Side-chain recognition between a minibinder and a GntR family regulator

The target was a GntR family DNA-binding transcriptional regulator from Microbacteriaceae: MRQPPTHTPPAGPTADGADTDAAVDSADMADAAVEREARPDGVYRALLRSIIAGEAAPGSRLKERELSERFEVSRIPVRQALQRLESEGFVVAEPRRGAVVRPMTRHDVEELFDARLCIEPFATRQAALRLSAGIEAADSLVESLASAQTQFAGGDEAEGISSNLRFHAEIVRLSGNSLLVRSLQPMLGRMEWIFRLTHGAREGDQAGEHRQLYDALVQGKAELAAAQAYAHIELGRAPTLAALAPYLTR

The starting design was a 64-residue minibinder: MKFSLSSSSSSEDYKELLEFFENNPEFLKYLKEKNPEYFKKIAKIFKKHFGIDEKDIKEMIKLK

Predicted complex (target, then binder):
């Protein structure tokens, strides 16, 4: 008794072979999907890192064609990365030509602090209430705190800072308010820029404040958590601006 | 999870809030000047649960 083959290989273009466009179209669709999912964040992160490091100086031009060639991607992920950087205030778009790197100003930092005060204390209060009600679980907060501690202790400042950024973003997600989550998205690049440039000046203070905020959140102490979030942002404004002074144009 | 609806439990929950503001009088001063609606909320909590009046809050601000 013959067993059937375990599987039939996908037939190539086995018809008369007259039309190869269908096979090419299938491969093109798969490649486009992979490119879309894998590449926009990579280009964005590389450009943001270059801007933070001062390698892409204020006034310099980021050309779409050059970036497409450098990253070996199509123009779509490049355009998406530049749009995100523009929404965060790091570049000014030039249609079809790319973008010009924009210097971060004192005003831009002040705007970020004001926007954080509008979103984060309210979201923190709601997150504490939802954690207390059992609607949400604290696993993601524990993970971000543990990751920050591990990454900084291991000397990986970049991942430690990313973990701190995730801690703030997760609080907003745990609030259950998707509009606040979406409103936070364009702020994340500026927050990363600040966190990377000020970490050395403010280390230790941030870890302790995040731990206190976590404790209030998981204990369901909504008013304490909101007050701590507000104070964390507002009392950090002046020291942050002082630490950023060498990097701010003015 | 403990019963969070207990009124006596609520008073104990706000003790840490009071300690936080006592340790951060500059933030309490900031709220009074720049966010009076939030300041009023905090002051109402302090009066309701601890009998603290605005006179007492002014003293807290002046301590440090």
């Amino acid at each position: 008794m013959r067993q059937p083959p375990t599987h039939t290989p996908p037939a190539g273009p086995t018809a008369d072979g007259a039309d190869t466009d269908a096979a090419v179209d299938s491969a093109d669709m798969a490649d486009a999907a992979v490119e879309r999912e894998a590449r926009p964040d990579g280009v964005y992160r590389a450009l943001l890192r270059s801007i933070i490091a001062g390698e892409a100086a204020p006034g310099s031009r980021l050309k779409e064609r050059e970036l497409s060639e450098r990253f070996e991607v199509s123009r779509i992920p490049v355009r998406q990365a530049l749009q995100r950087l523009e929404s965060e205030g790091f570049v000014v778009a030039e249609p079809r030509r790319g973008a010009v790197v924009r210097p971060m100003t004192r005003h831009d930092v002040e705007e970020l602090f004001d926007a954080r005060l509008c979103i984060e204390p309210f979201a923190t209060r709601q997150a504490a209430l939802r954690l207390s009600a059992g609607i949400e679980a604290a696993d993601s907060l524990v993970e971000s705190l543990a990751s920050a501690q591990t990454q900084f202790a291991g000397g990986d400042e970049a991942e430690g800072i990313s973990s701190n950024l995730r801690f703030h973003a997760e609080i907003v997600r745990l609030s259950g308010n998707s509009l606040l989550v979406r409103s936070l998205q364009p702020m994340l690049g500026r927050m990363e820029w600040i966190f990377r440039l000020t970490h050395g000046a403010r280390e230790g203070d941030q870890a302790g404040e995040h731990r206190q905020l976590y404790d209030a959140l998981v204990q369901g102490k909504a008013e304490l958590a909101a007050a701590q979030a507000y104070a964390h942002i507002e009392l950090g404004r002046a020291p942050t601006l002082a630490a950023l002074a060498p990097y701010l144009t003015r | 999870m403990k019963f969070s609806l207990s009124s006596s439990s609520s008073s104990e929950d706000y003790k840490e809030l009071l300690e936080f503001f006592e340790n951060n009088p500059e933030f309490l001063k900031y709220l009074k000047e720049k966010n009076p609606e939030y300041f009023k909320k905090i002051a109402k909590i302090f009066k309701k649960h601890f009998g603290i009046d605005e006179k007492d809050i002014k003293e807290m601000i002046k301590l440090k």

The site centred on a target helix where L224, A227, Y230, A231 and L235 formed a largely nonpolar surface, bordered by charged K221, E223 and E234, with R125 on another helix nearby. All three binder helices touched this region. The structures and binding effects described here were computed, and would need confirming by experiment. Each mutant was made from, and compared with, the best design so far, called the current lead.

Introducing E16V gave much looser predicted binding. In the binder's first helix, E16 had rested against target K221 and L224, forming a salt bridge with the lysine. The mutant could not be placed reliably on the target. Valine is short, branches near the backbone and suits helices poorly, so reach or helix stability may have mattered alongside charge. The change was dropped.

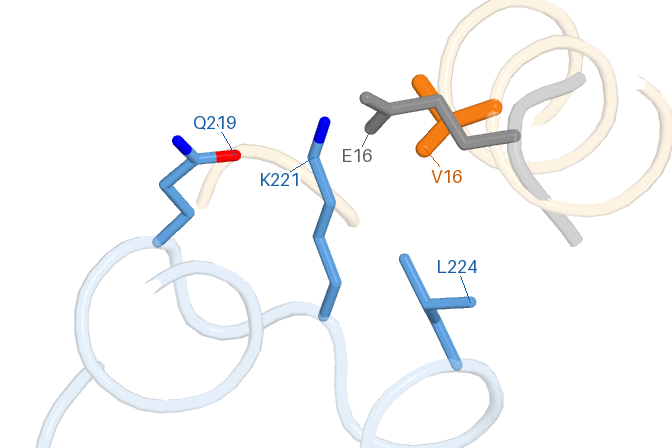
E16V is shown with the old side chain in gray, the new one in orange, and target Q219, K221 and L224 in blue. The close-ups each come from a single predicted structure, whose polar contacts are dashed; the description keeps to bonds found in a majority of the models.

The Y14R mutant, set against the starting design, was a weaker binder in the model and was discarded. Y14, also in the first helix, had lain against target E223. Arginine might in principle pair with that glutamate, but no dependable complex emerged, suggesting that the ring's broad surface served better than an opposite charge.

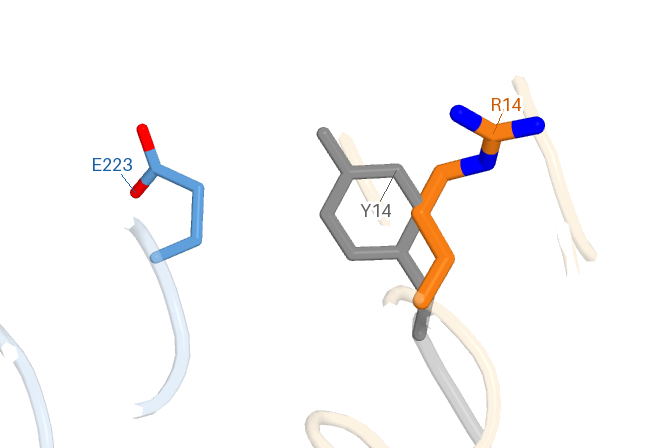
Y14R is shown beside target E223.

There was reason to expect that F20W/N35F would make binding far weaker, and neither change was kept. Binder F20 had nestled among target L224, A227, Q228 and A231, while loop residue N35 had hydrogen-bonded to target Y230. The mutant's binding arrangement was uncertain. Tryptophan may have been too bulky, and phenylalanine could not supply the hydrogen bond, but their effects were not separated.

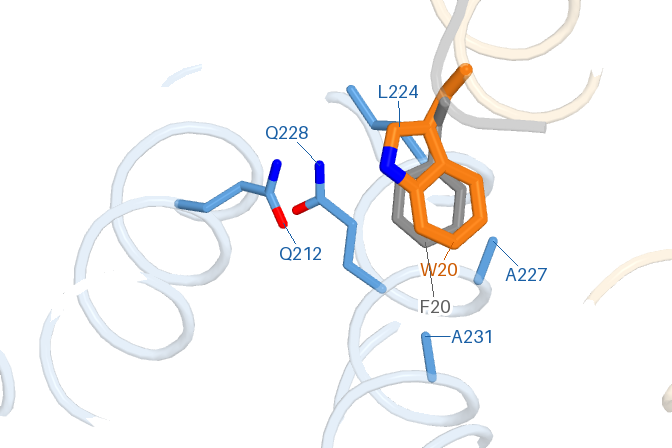
F20W is shown among target Q212, L224, A227, Q228 and A231.

L17Y/K41A, when placed in the current lead, shifted predicted binding unfavorably. L17, in the first helix, had touched target E223 and L224. K41, in the third, had formed a salt bridge with E223 while lying near the target's like-charged R125. With no trustworthy structure for the mutant, crowding by tyrosine and loss of the bridge both remained possible causes. The starting design stayed.

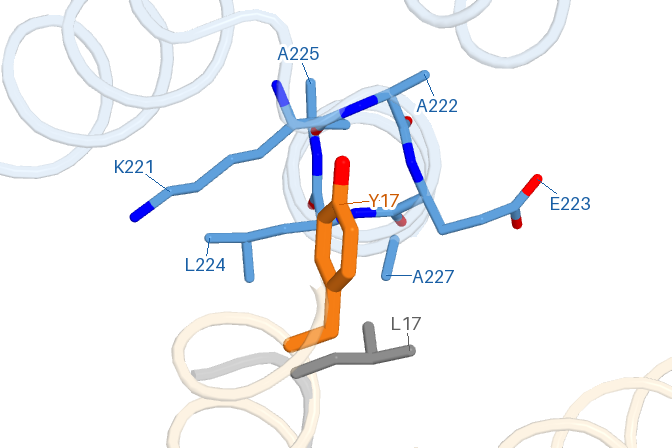
L17Y is shown near target E223, L224 and A227, with the mutant laid onto the earlier design's pose.

By the model's reckoning, the L31I mutant was about as good a binder as the current lead. Both isomers reached target Y230 from the second helix, so this contact seemed tolerant of different branching. Leucine was retained.

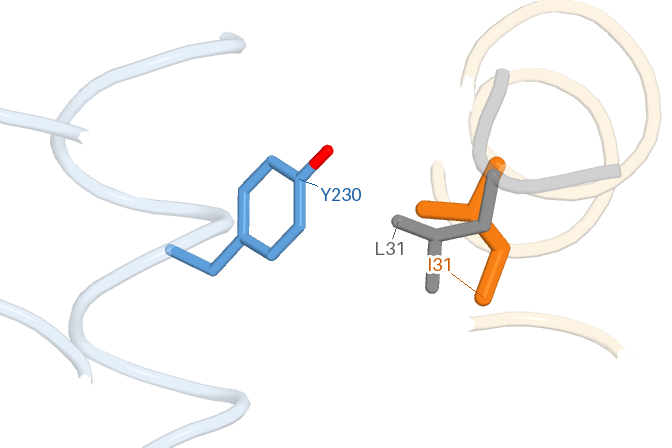
L31I is shown beside target Y230.

With K34R/K41Y introduced, predicted binding tightened. K34, in the second helix, had lacked a consistent partner, whereas R34 formed a salt bridge with target E234, despite lying near positive R237. Y41 lay against target E223 and hydrogen-bonded to it, keeping a polar link without placing a positive charge beside R125. Either change could have driven the gain, and both entered the current lead.

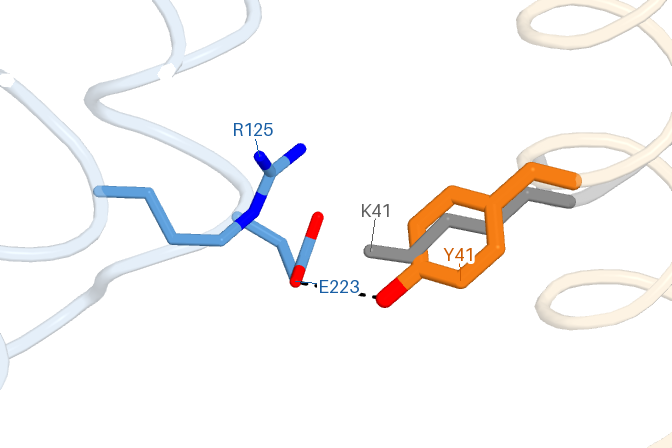
K41Y is shown with target R125 and E223.

The M1L mutant, set against this new lead, was computed to be a roughly equivalent binder. Neither side chain engaged the target persistently from the binder's N-terminus, and methionine stayed.

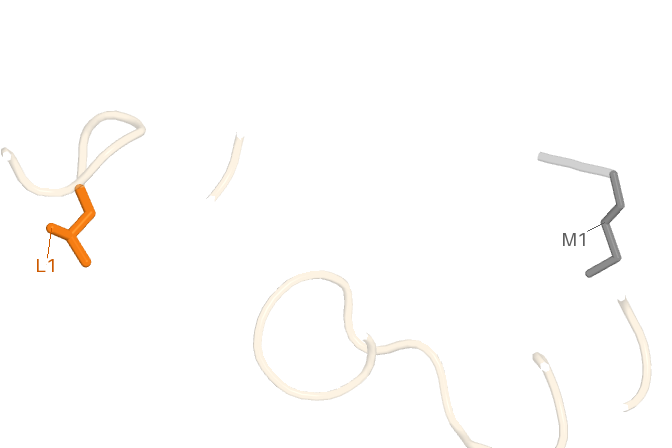
M1L is shown with the old binder laid onto the new pose and no target residue close enough to draw.

S7E was expected to make binding stronger, and it was carried forward. Neither serine nor glutamate at this loop position held a lasting contact with the target. The binder shifted, however, and its D13 gained contact with target E223 and hydrogen bonds to the backbone of A222 and E223. The benefit thus appeared indirect, although the contacts did not explain the shift.

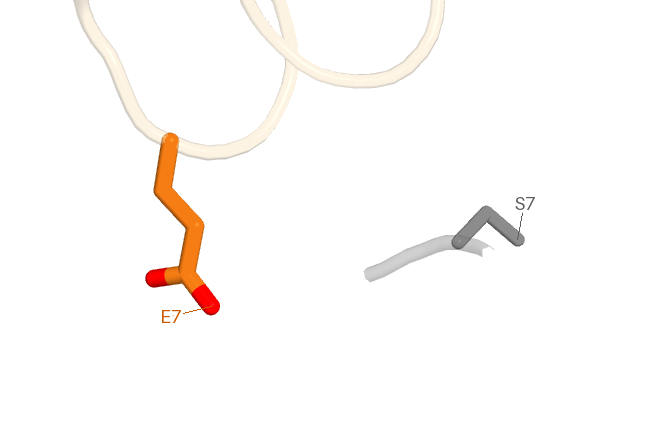
S7E is shown with the old binder laid onto the new pose and no target residue within drawing range.

Placing D13N in the current lead moved predicted binding in an unfavorable direction, so aspartate stayed. From the first helix, D13 had touched target K221 and E223 and hydrogen-bonded to the backbone of A222, E223 and L224. N13 maintained none of this, and target L224 exchanged contact with binder E16 for L17. Backbone NH groups are exposed at the start of a helix, which probably explains why this part of the target favored a carboxylate over a neutral amide.

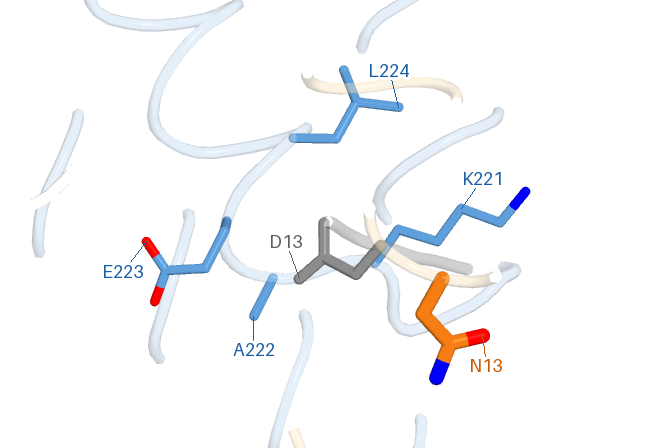
D13N is shown with target K221, A222, E223 and L224.

The model judged E16M/L31V about as good a binder as the current lead, and it was not adopted. M16 still touched target K221 and L224, without the salt bridge, and V31 still met Y230. Binder Y38 lost its hydrogen bond to the target A227 backbone, and binder I45 lost contact with E223. Read alongside E16V, this suggested that a long, helix-compatible side chain mattered more than charge at position 16.

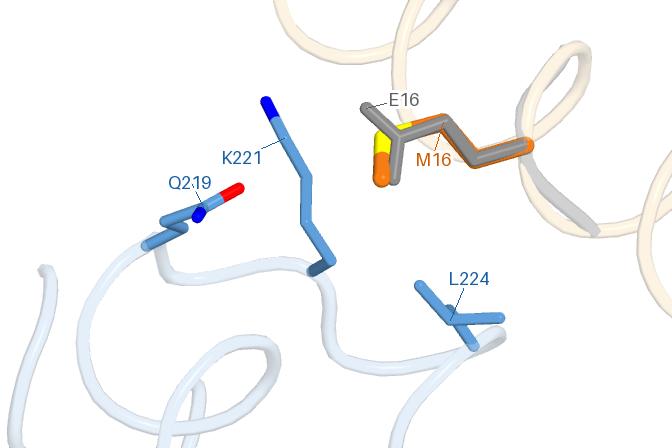
E16M is shown with target Q219, K221 and L224.

Introducing F3W/F27L produced tighter modelled binding and a new lead. F3, in the N-terminal loop, had no regular partner, but W3 settled against target P121, F122 and R125. As the binder shifted, its M1 reached target F122 and L180, and its S4 backbone hydrogen-bonded to R125. In the second helix, L27 preserved phenylalanine's contacts with target Y230, A231 and L235. The enlarged interface offered a plausible explanation, though neither change was tested alone.

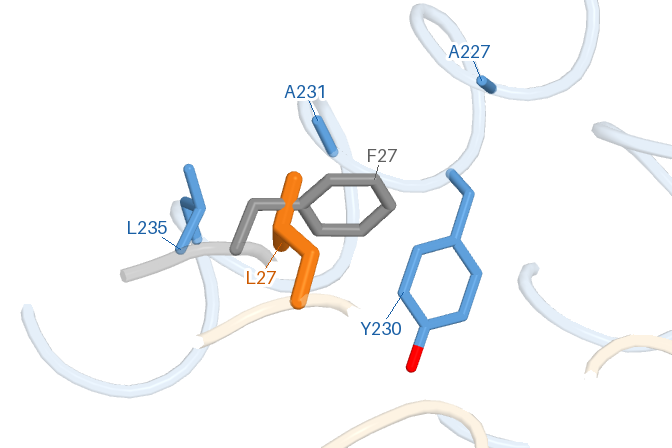
F27L is shown among target A227, Y230, A231 and L235.

Compared with the current lead, the Y41M mutant was predicted to be a far weaker binder and was rejected. Binder Y41 had by now lain against both target R125 and E223, hydrogen-bonding to each. Methionine yielded no convincing bound structure, perhaps because it offered neither the ring nor the hydroxyl to span these charged residues.

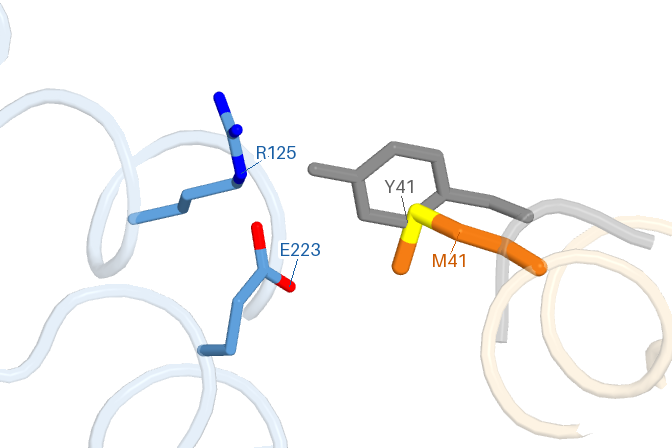
Y41M is shown with target R125 and E223.

The calculations gave reason to expect stronger binding from Y30K, which joined the current lead. Both side chains touched target E234 from the second helix. Binder F21 gained contact with target Y230 as Y38 lost it, while binder L27 gained a backbone hydrogen bond to Y230 and contact with E234. Lysine's charge may have suited the nearby glutamate, but no salt bridge appeared, and the surrounding rearrangement could have mattered as much.

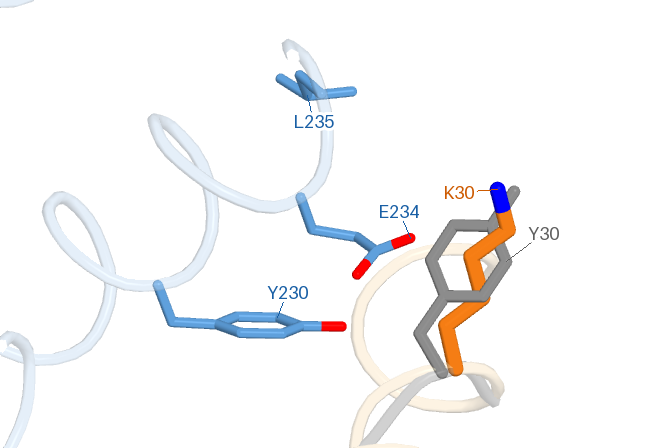
Y30K is shown with target Y230, E234 and L235.

F20L, placed in the current lead, shifted computed binding sharply for the worse and was set aside. Leucine kept the contacts with target A227 and Q228 but no longer reached L224 or A231. Although binder E26 gained contact with target L235, W3 lost P121, and hydrogen bonds from binder S9 to E223 and D13 to the A222 backbone disappeared. The phenyl ring apparently helped seat the wider interface.

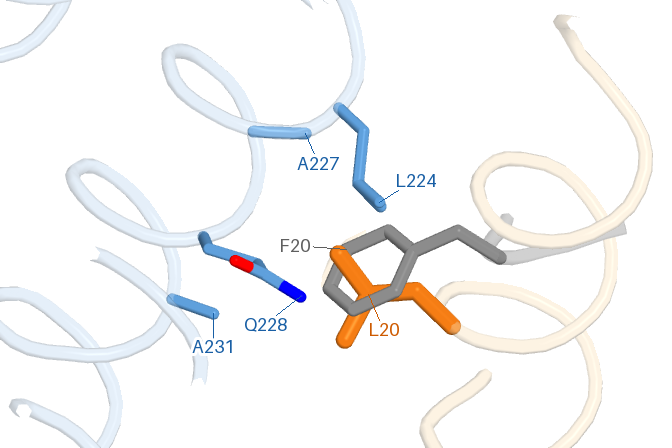
F20L is shown among target L224, A227, Q228 and A231.

By the model's estimate, D13A/K30E was a much weaker binder than the current lead and was not kept. Its position on the target was unresolved. Alanine removed the carboxylate that had capped the target helix, while glutamate put a negative charge where K30 had touched target E234. Either or both could have been responsible.

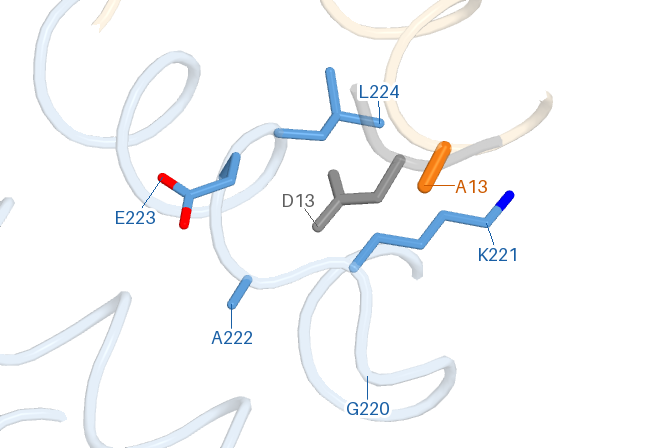
D13A is shown with target G220, K221, A222, E223 and L224.

When L27P was introduced, predicted binding held about steady, and leucine stayed. Proline retained the backbone hydrogen bond to target Y230 and contacts with Y230, A231 and L235, but not E234. Binder Y38 traded contact with target P121 for Y230. Proline usually disrupts helices, but may have been tolerated because it sat near the beginning of the second helix.

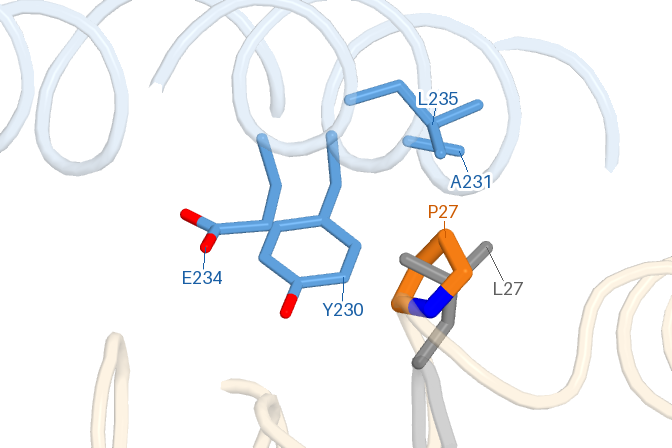
L27P is shown among target Y230, A231, E234 and L235.

The best design overall carried F3W/S7E/F27L/Y30K/K34R/K41Y, had a confidently modelled interface, and was predicted to bind far better than the starting design. Its sequence was: MKWSLSESSSSEDYKELLEFFENNPELLKKLKERNPEYFKYIAKIFKKHFGIDEKDIKEMIKLK

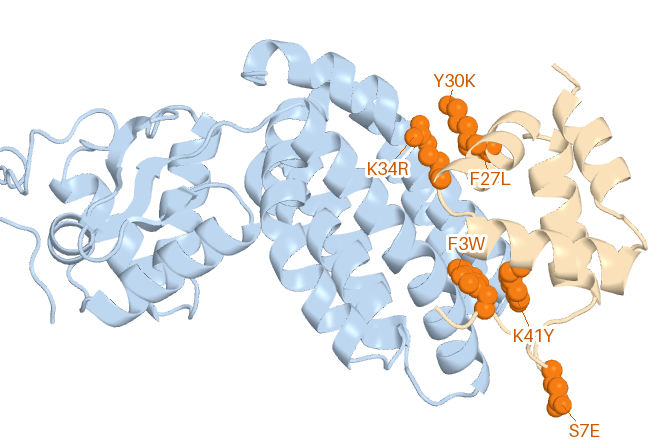
The whole final complex is shown with the target in pale blue, the binder in pale orange, and side chains that differ from the start as orange spheres.

For this target, the predictions favored a binder anchored by aspartate at 13 to cap the target helix, phenylalanine at 20 to span L224 to A231, and tyrosine at 41 to link R125 and E223. They also favored tyrosine at 14, a long side chain at 16, lysine at 30 near target E234 and, apparently indirectly, glutamate at 7. Arginine at 34 and tryptophan at 3 each added contacts as part of a favorable pair. Positions 27 and 31, against target Y230, accepted several nonpolar side chains. The predictions argued against neutralizing D13, shrinking F20, or placing arginine at 14, valine at 16 or methionine at 41. Larger rings at 20, tyrosine at 17 and an acid at 30 were also suspect, though each was seen only alongside another change.